# Side-chain edits in an antibody Fv against a DUF4160 protein

The target was a bacterial DUF4160 domain-containing protein.

Target sequence: MPTICMFRGIKVYINYRDHLPPHFHAEYGEYSCCITIDDIELLNGCMPNKQLKMLYGWAALHQEELKEDWYLAKLQKELFSIEPLK

Starting Fv, with each chain numbered sequentially: VH: EVQLVQSGAEVKKPGESLKISCKGSGYTFTSSDIGWVRQMPGKGLEWMGDIFPLNSNITYSEKFKVQVTISADKSISTAYLQWSSLKASDTAMYYCAREAERISPYSGRALDYWGQGTLVTVSS VL: DIVMTQTPLSLSVTPGQPASISCRSSQSPKDGYPDLGLHWYLQKPGQSPQLLIYKASKRASGVPDRFSGSGSGTDFTLKISRVEAEDVGVYYCSQYHEDPLTFGQGTKVEIK

Predicted structure:
């Protein structure tokens, strides 16, 4: 599981050749979820509301980079790290 | 300035082995894939494969997978393309090219810098 | 393999006139990002190829603004608003949506 970002106790990763639609995974303590890259919506799983809002904001700021990492993951190429939420 | 400098032209006979080189400078060699592109005389461009020098992860075009070996020596910032047994049909210009740095997502893995080419002539 | 088909294969242009090159892919990527792996290269006579346009529409460093790229899905276009003598060469589109990376067959642009 290639980790692409960590911030405020949240771990974000994209799986190689994962199923459509384009999405990323987030983990926070015992919580985990998937969020779509195009619409930035909760796909499944659960996340505390505060962390979910931070993930939405972070994803909106870095949507182009998330698309690039999804593209790389489809090709099974090494992913790059994205700037954390400050 | 980014430069890719390839080894000189080669004239070979069928059955001989060959290893050509591509030395990168002016950037962090291990940060970018290096691809190999063949251009047969009077023809277009064909991607042969690439290597990520940091970990030696190699992708081959299926057409070339059993015909050539791609490698790199990151200690001297050099990528290689080699044949164990050349054929007359291997006569072509061979380019190395850098894929835009992996830490620069805006490039879309375009081949942003190219070597000058190595002409390989295989004749009896 | 994704086949990239360029039209025309040869183009003779009066200096100062526009030129347009079409690139069509045999399939669109399933993830909906057809522009991310779509690039254009120019190979001038006797030279190595050089990157011209990346991600369908973005000009590489040092490329004049008379060059523009556009398109979506399977259809992409490179335009030269006013062809100059230095623009002579063979233009290639490429895709890297899946292995292998493939090029179009090339479009030779000449000045008449």
């Amino acid at each position: 599981m290639p980790t692409i970002c960590m911030f405020r106790g949240i771990k974000v990763y994209i799986n190689y050749r994962d199923h459509l639609p384009p999405h990323f995974h987030a983990e926070y303590g015992e919580y985990s979820c998937c969020i779509t890259i195009d619409d930035i919506e909760l796909l499944n799983g659960c996340m505390p509301n505060k962390q979910l809002k931070m993930l939405y904001g972070w994803a909106a700021l870095h949507q182009e980079e998330l698309k690039e990492d999804w593209y790389l993951a489809k090709l099974q190429k090494e992913l790059f790290s994205i700037e954390p939420l400050k | 300035e980014v430069q890719l400098v390839q080894s000189g032209a080669e004239v070979k006979k069928p059955g001989e082995s060959l290893k050509i080189s591509c030395k990168g400078s002016g950037y962090t060699f291990t940060s970018s894939d290096i691809g190999w592109v063949r251009q047969m005389p009077g023809k277009g461009l064909e991607w042969m494969g690439d290597i990520f020098p940091l970990n030696s992860n190699i992708t081959y075009s299926e057409k070339f997978k059993v015909q050539v070996t791609i490698s790199a020596d990151k200690s001297i910032s050099t990528a290689y393309l080699q044949w164990s047994s050349l054929k007359a049909s291997d006569t072509a210009m061979y380019y190395c090219a850098r894929e835009a740095e992996r830490i620069s997502p805006y490039s879309g893995r375009a081949l942003d810098y190219w070597g000058q080419g190595t002409l390989v002539t295989v004749s009896s | 393999d994704i086949v990239m088909t360029q039209t025309p294969l040869s183009l003779s242009v009066t200096p100062g006139q526009p030129a347009s090159i079409s690139c069509r892919s045999s399939q669109s990527p399933k993830d909906g990002y057809p522009d991310l792996g779509l690039h254009w290269y120019l190979q001038k006579p006797g030279q190595s190829p050089q990157l011209l346009i990346y991600k369908a529409s973005k000009r590489a460093s040092g490329v004049p603004d008379r060059f523009s790229g556009s398109g979506s899905g399977t259809d992409f276009t490179l335009k030269i608003s006013r062809v100059e003598a230095e623009d002579v060469g063979v233009y290639y589109c490429s895709q890297y949506h899946e292995d292998p990376l493939t090029f179009g067959q090339g479009t030779k642009v000449e000045i008449k």

All structures and binding outcomes described here were predicted by computer, not measured.

## Step 1. Heavy 102 and heavy 108

Following the edits of heavy arginine 102 to histidine and heavy glycine 108 to tryptophan, predicted binding was reduced. In CDR-H3, Arg102 had rested against target Lys77 and Glu78, while Gly108 had grazed target Glu68 and Tyr71. The variant could not be placed reliably. Tryptophan may have crowded the interface, but its effect could not be separated from the histidine's. The starting design remained the current lead.

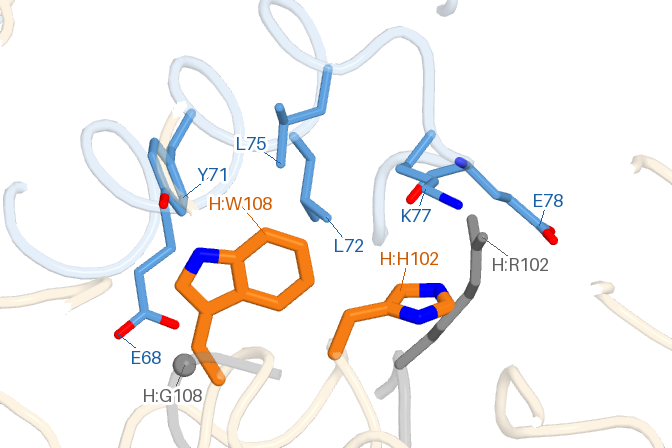
Heavy Arg102 to histidine and Gly108 to tryptophan near target Glu68, Tyr71, Lys77 and Glu78, with old side chains gray, new ones orange and target residues blue. Here and below, any dashes link polar atoms that lie close in one sampled model; the description keeps to bonds found in a majority of the models.

## Step 2. Light 30 and light 38

Changing light lysine 30 to proline and light leucine 38 to arginine was predicted to leave the Fv binding far less tightly. In CDR-L1, Lys30 had only brushed target Leu20, and Leu38 had made no lasting contact. No dependable complex emerged. Proline restricts the backbone and arginine is hard to bury, so either might have disturbed the antibody's own structure. Both were dropped.

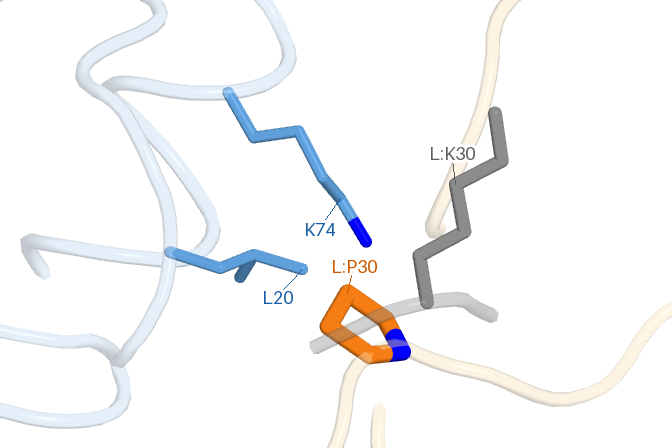
Light Lys30 to proline, overlaid on the earlier design's pose, near target Leu20 and Lys74.

## Step 3. Light 36

Against the current lead, light leucine 36 to valine gave stronger predicted binding. Leucine had lain against target Lys67 and Tyr71, whereas the shorter valine reached only Tyr71. Light Asp31 gained a backbone hydrogen bond to target Trp70, and light His97 met target Tyr71. Heavy Arg102 drew away from the similarly charged target Lys77, and heavy Pro105 left target Phe80. The benefit may have come from this wider resettling. The variant became the current lead.

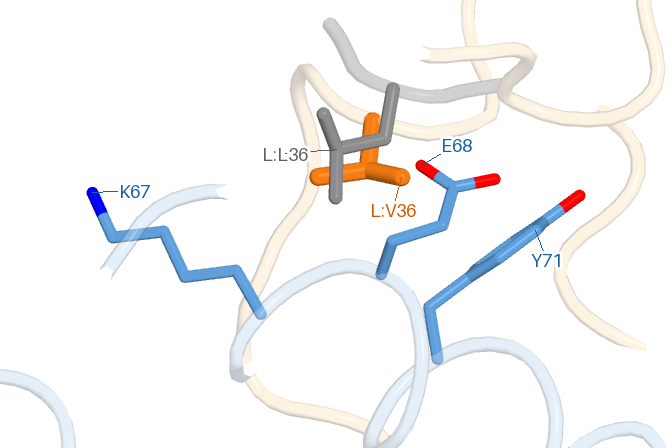
Light Leu36 to valine beside target Lys67, Glu68 and Tyr71.

## Step 4. Heavy 33 and light 96

Following the edits of heavy aspartate 33 to serine and light tyrosine 96 to phenylalanine, computed binding was greatly reduced. Heavy Asp33 had been just within reach of target Lys77. Light Tyr96 had pressed against target Leu75 and Lys77, with a backbone hydrogen bond to Tyr71. The variant's placement was uncertain, but losing a carboxylate and a hydroxyl plausibly left the target lysine in less polar surroundings. Neither edit was kept.

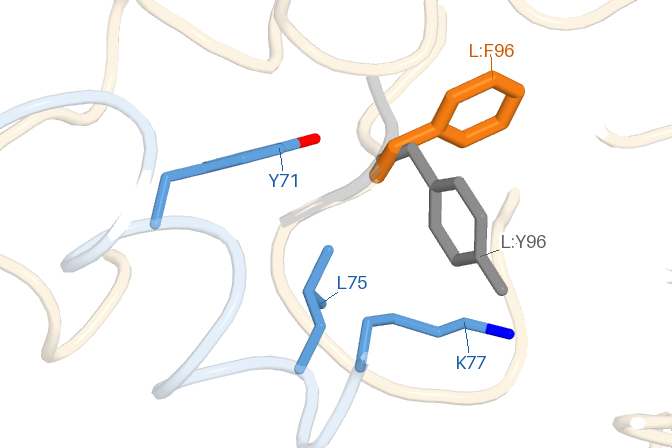
Light Tyr96 to phenylalanine beside target Tyr71, Leu75 and Lys77.

## Step 5. Light 98

Light glutamate 98 to alanine left the modelled Fv binding about as tightly as before. Both side chains merely skimmed target Leu75, suggesting that this CDR-L3 charge contributed little. Heavy Ser107 gained a contact with target Glu68 without evident benefit, and the current lead was unchanged.

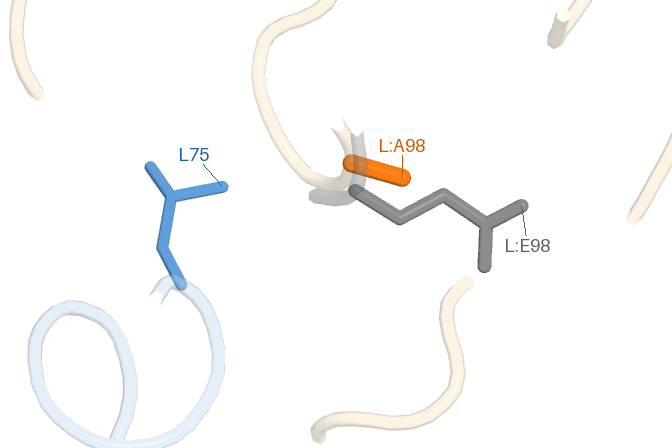
Light Glu98 to alanine near target Leu75.

## Step 6. Heavy 106 and light 31

Compared with the current lead, heavy tyrosine 106 to glutamine with light aspartate 31 to isoleucine gave far weaker predicted binding. Heavy Tyr106 had leaned on target Glu65. Light Asp31 had contacted target Lys74 and made a backbone hydrogen bond to Trp70. Isoleucine cannot complement a lysine's charge, but with paired edits and no trustworthy structure, the cause stayed open. Both were discarded.

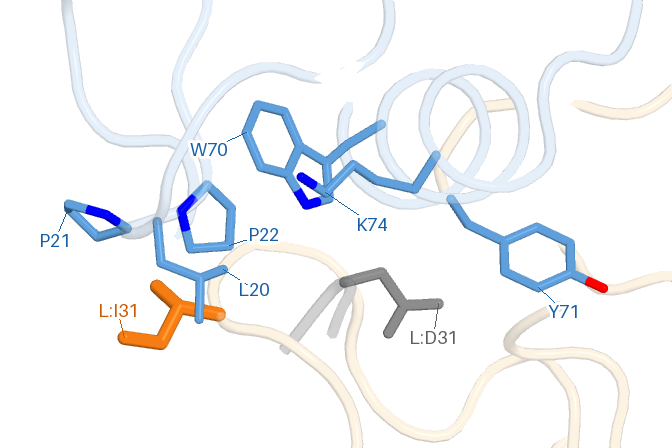
Light Asp31 to isoleucine, overlaid on the earlier design's pose, near target Leu20, Trp70 and Lys74.

## Step 7. Heavy 54 and heavy 109

Following the edits of heavy leucine 54 to lysine and heavy arginine 109 to leucine, predicted binding was greatly enhanced. In CDR-H2, Leu54 had lacked a steady partner, whereas lysine lay against target Glu78 and formed a salt bridge with it.

Heavy Arg109 had contacted target Tyr71, Leu72 and Lys77, holding its positive charge close to that of Lys77. Leucine kept these contacts without the charge, and heavy Asp33 and Glu99 both formed salt bridges to target Lys77, although heavy Arg102 also approached it again. Better charge matching probably explained the gain, but neither edit was tested alone. The pair entered the current lead.

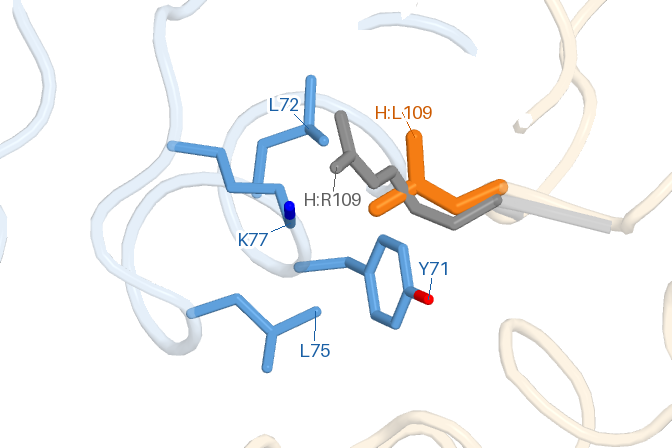
Heavy Arg109 to leucine among target Tyr71, Leu72, Leu75 and Lys77.

## Step 8. Light 37 and light 55

Light glycine 37 to methionine with light lysine 55 to arginine was predicted to leave the Fv binding much less tightly. Methionine reached target Tyr71, which glycine had hardly touched, but arginine lost the lysine's salt bridge to target Glu68 despite having the same charge. Backbone hydrogen bonds from heavy Gly108 to target Glu68 and from light Asp31 to target Trp70 disappeared, as did light Val36's contact with target Tyr71. A new hydrogen bond from heavy Asn55 to target Glu78 apparently did not compensate, and the edits were dropped.

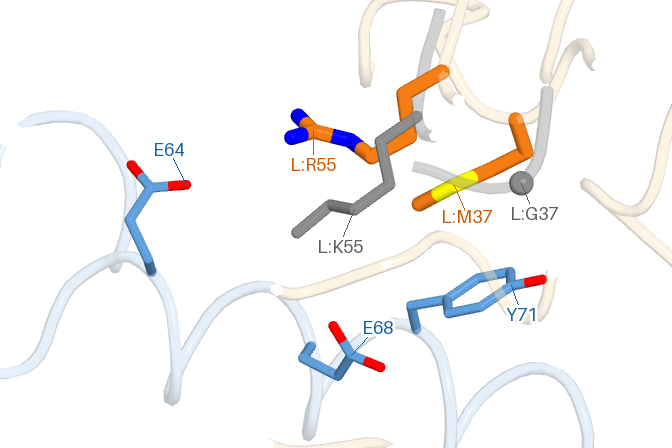
Light Gly37 to methionine and Lys55 to arginine near target Glu64, Glu68 and Tyr71.

## Step 9. Heavy 57 and light 96

Relative to the current lead, heavy asparagine 57 to aspartate with light tyrosine 96 to alanine gave much weaker computed binding. Heavy position 57 lost only a marginal contact with target Gln76. Light Ala96 kept the backbone hydrogen bond to target Tyr71 but no longer covered Leu75 and Lys77, while light His97 regained target Tyr71. The missing ring seemed the likelier cause, though it was not isolated. Neither edit was retained.

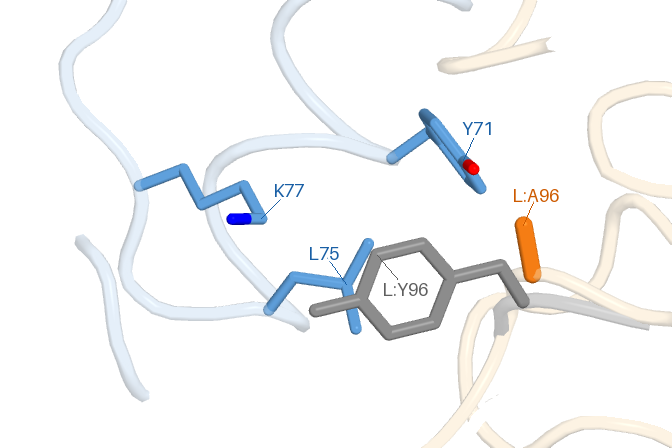
Light Tyr96 to alanine beside target Tyr71, Leu75 and Lys77.

## Step 10. Heavy 104

Following the edit of heavy serine 104 to glutamate, predicted binding was essentially unaltered. Serine had grazed target Glu65, and glutamate found no regular partner. The position presumably had enough room to keep the acids apart. Serine stayed in the current lead.

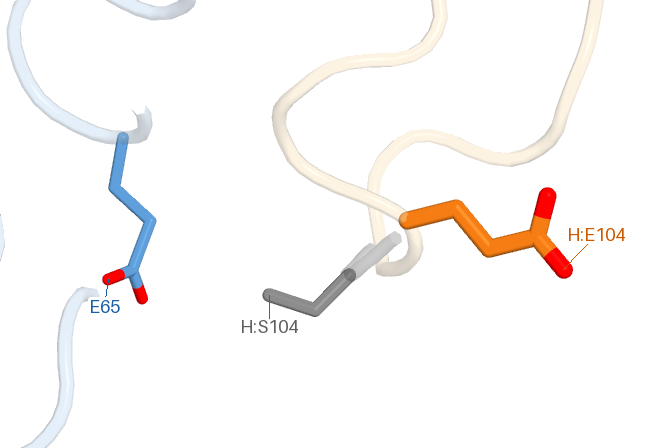
Heavy Ser104 to glutamate near target Glu65.

## Step 11. Light 31

Light aspartate 31 to tyrosine left the modelled Fv binding less tightly. Tyrosine still rested on target Lys74, but the backbone hydrogen bond to target Trp70 was lost. This single edit suggested that a small acid suited the site beside the lysine better than a bulky, neutral ring. Aspartate was retained.

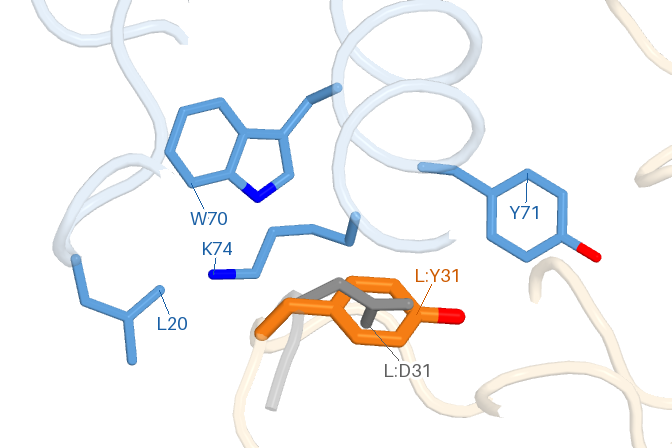
Light Asp31 to tyrosine near target Leu20, Trp70, Tyr71 and Lys74.

## Step 12. Heavy 57 and light 36

Against the current lead, heavy asparagine 57 to lysine with light valine 36 to leucine gave stronger predicted binding. Heavy Lys57, like asparagine, only brushed target Gln76. The restored light Leu36 again spanned target Lys67 and Tyr71, and light Asp31 exchanged its backbone hydrogen bond to target Trp70 for a packing contact.

Valine had been favored in step 3, so either that preference depended on the surrounding residues or the lysine supplied a benefit that its contacts did not reveal. Both edits were carried forward.

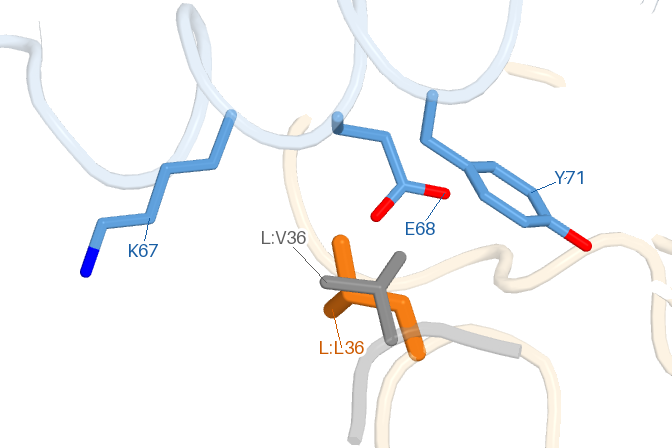
Light Val36 to leucine beside target Lys67, Glu68 and Tyr71.

## Step 13. Heavy 106 and light 31

Following the edits of heavy tyrosine 106 to lysine and light aspartate 31 to glutamate, computed binding was reduced. Heavy Lys106 settled against target Glu68 and Phe80, where tyrosine had scarcely reached Glu68. Light Glu31 met target Leu20, giving up aspartate's contact with target Trp70 and salt bridge to Lys74. Length may therefore have mattered as well as charge, although the heavy edit could have contributed. The pair was set aside.

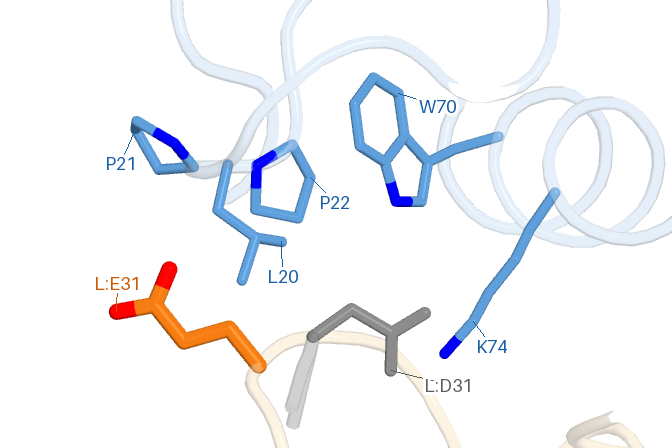
Light Asp31 to glutamate near target Leu20, Trp70 and Lys74.

## Step 14. Heavy 99 and light 37

Heavy glutamate 99 to leucine with light glycine 37 to valine was predicted to leave the Fv binding far less tightly. Leucine forfeited the salt bridge to target Lys77. Valine pressed on target Tyr71 and light His97 gained a hydrogen bond to target Lys74, but light Asp31 and Tyr33 both lost their packing against target Trp70. The missing charge, a displaced CDR-L1 or both could have been responsible. Neither edit was kept.

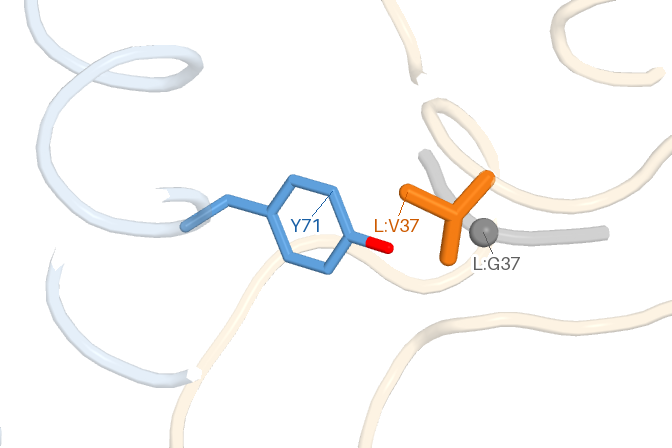
Light Gly37 to valine beside target Tyr71.

## Step 15. Heavy 31 and light 30

Compared with the current lead, heavy serine 31 to arginine with light lysine 30 to leucine gave roughly equivalent predicted binding. Heavy position 31 had no consistent target contact in either form. Light Leu30 engaged target Leu20 more fully than lysine had, but this hydrophobic contact appeared to add little. The current lead stood.

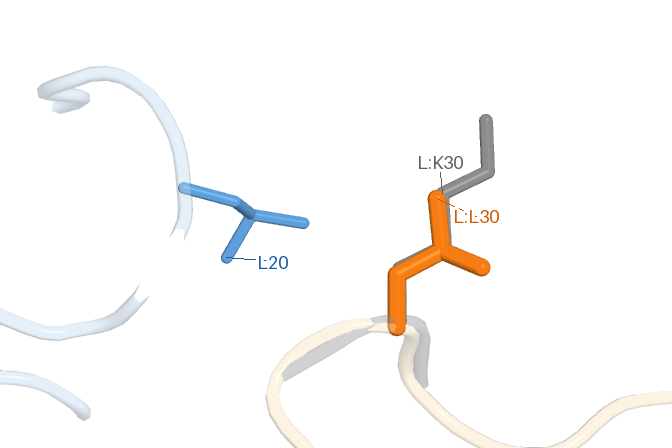
Light Lys30 to leucine beside target Leu20.

## Step 16. Heavy 52 and heavy 54

Following the edits of heavy phenylalanine 52 to asparagine and heavy lysine 54 to serine, predicted binding was about the same. Both old side chains had lain against target Glu78, the lysine forming a salt bridge. Serine hardly reached that glutamate, but asparagine hydrogen-bonded to it and heavy Arg102 supplied a new salt bridge. One set of partners seemingly replaced another. The edits were not adopted.

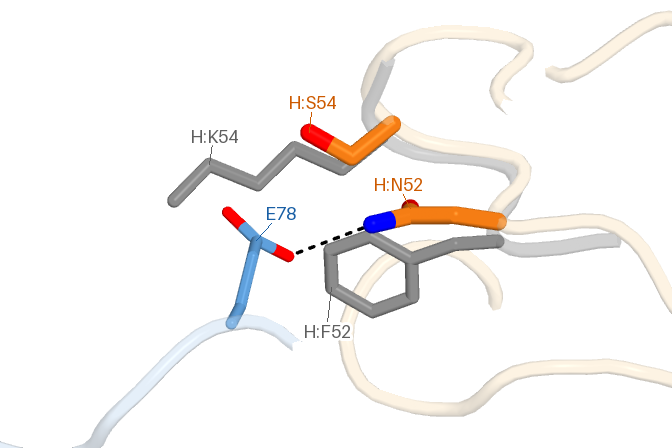
Heavy Phe52 to asparagine and Lys54 to serine around target Glu78.

## Step 17. Heavy 108

Against the current lead, heavy glycine 108 to phenylalanine gave weaker computed binding. Glycine's backbone hydrogen bond to target Tyr71 gave way to ring contacts with target Glu68, Tyr71 and Leu72. Light Tyr33, Gly37 and His97 also gained interactions with target Tyr71. These added contacts did not explain the decline, though the loop may have needed glycine's small size or flexibility, which would also fit step 1. Glycine was retained.

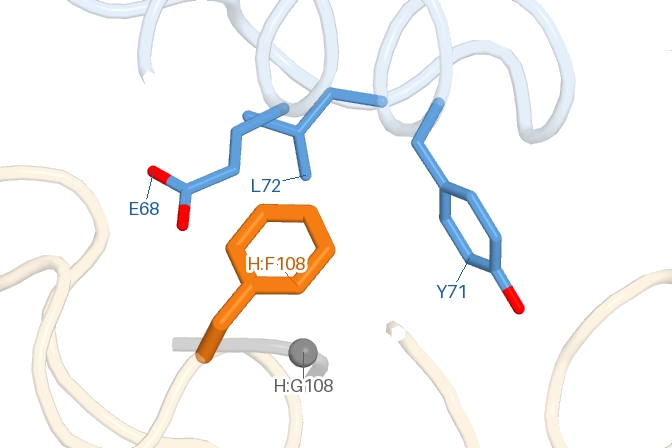
Heavy Gly108 to phenylalanine near target Glu68, Tyr71 and Leu72.

## The final design and the target's preferences

The best design came from step 12 and was predicted to bind far better than the start. It carried heavy Lys54, Lys57 and Leu109, with the light chain back at its starting sequence.

Final Fv: VH: EVQLVQSGAEVKKPGESLKISCKGSGYTFTSSDIGWVRQMPGKGLEWMGDIFPKNSKITYSEKFKVQVTISADKSISTAYLQWSSLKASDTAMYYCAREAERISPYSGLALDYWGQGTLVTVSS VL: DIVMTQTPLSLSVTPGQPASISCRSSQSPKDGYPDLGLHWYLQKPGQSPQLLIYKASKRASGVPDRFSGSGSGTDFTLKISRVEAEDVGVYYCSQYHEDPLTFGQGTKVEIK

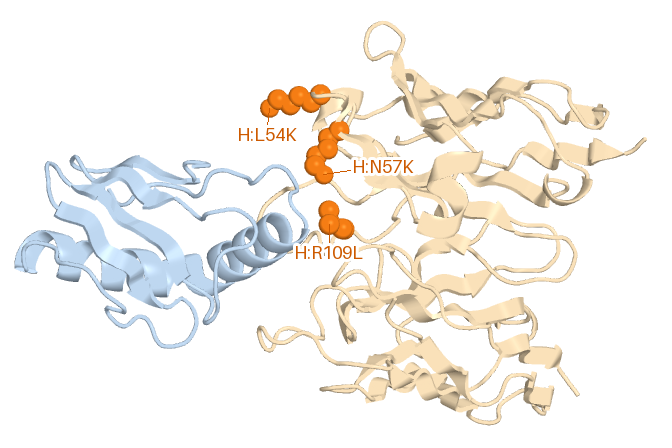
The whole final complex, with the target pale blue, the binder pale orange and side chains that differ from the start as orange spheres.

The predictions favored surrounding target Lys77 with acids, namely heavy Asp33, Asp50 and Glu99, alongside an uncharged, hydrophobic heavy Leu109 against target Tyr71 and Leu72. Target Glu78 was served by heavy Phe52 and Lys54, although another polar arrangement did about as well.

On the light chain, they favored Tyr96 over target Leu75 and Lys77, the short acid Asp31 by target Lys74, and Lys55 opposite target Glu68. An aliphatic residue at light 36 covered target Tyr71. Light Tyr33, never edited, sat among target Pro22, Asp38, Lys67 and Trp70.

The predictions disfavored variants that enlarged heavy Gly108 or light Gly37, removed acids near target Lys77, or replaced light Asp31, Lys55 or Tyr96, even with similar residues. Of these positions, only heavy 108 and light 31 were edited alone. Overall, matched charges and suitably sized side chains fared better than extra bulk against target Tyr71.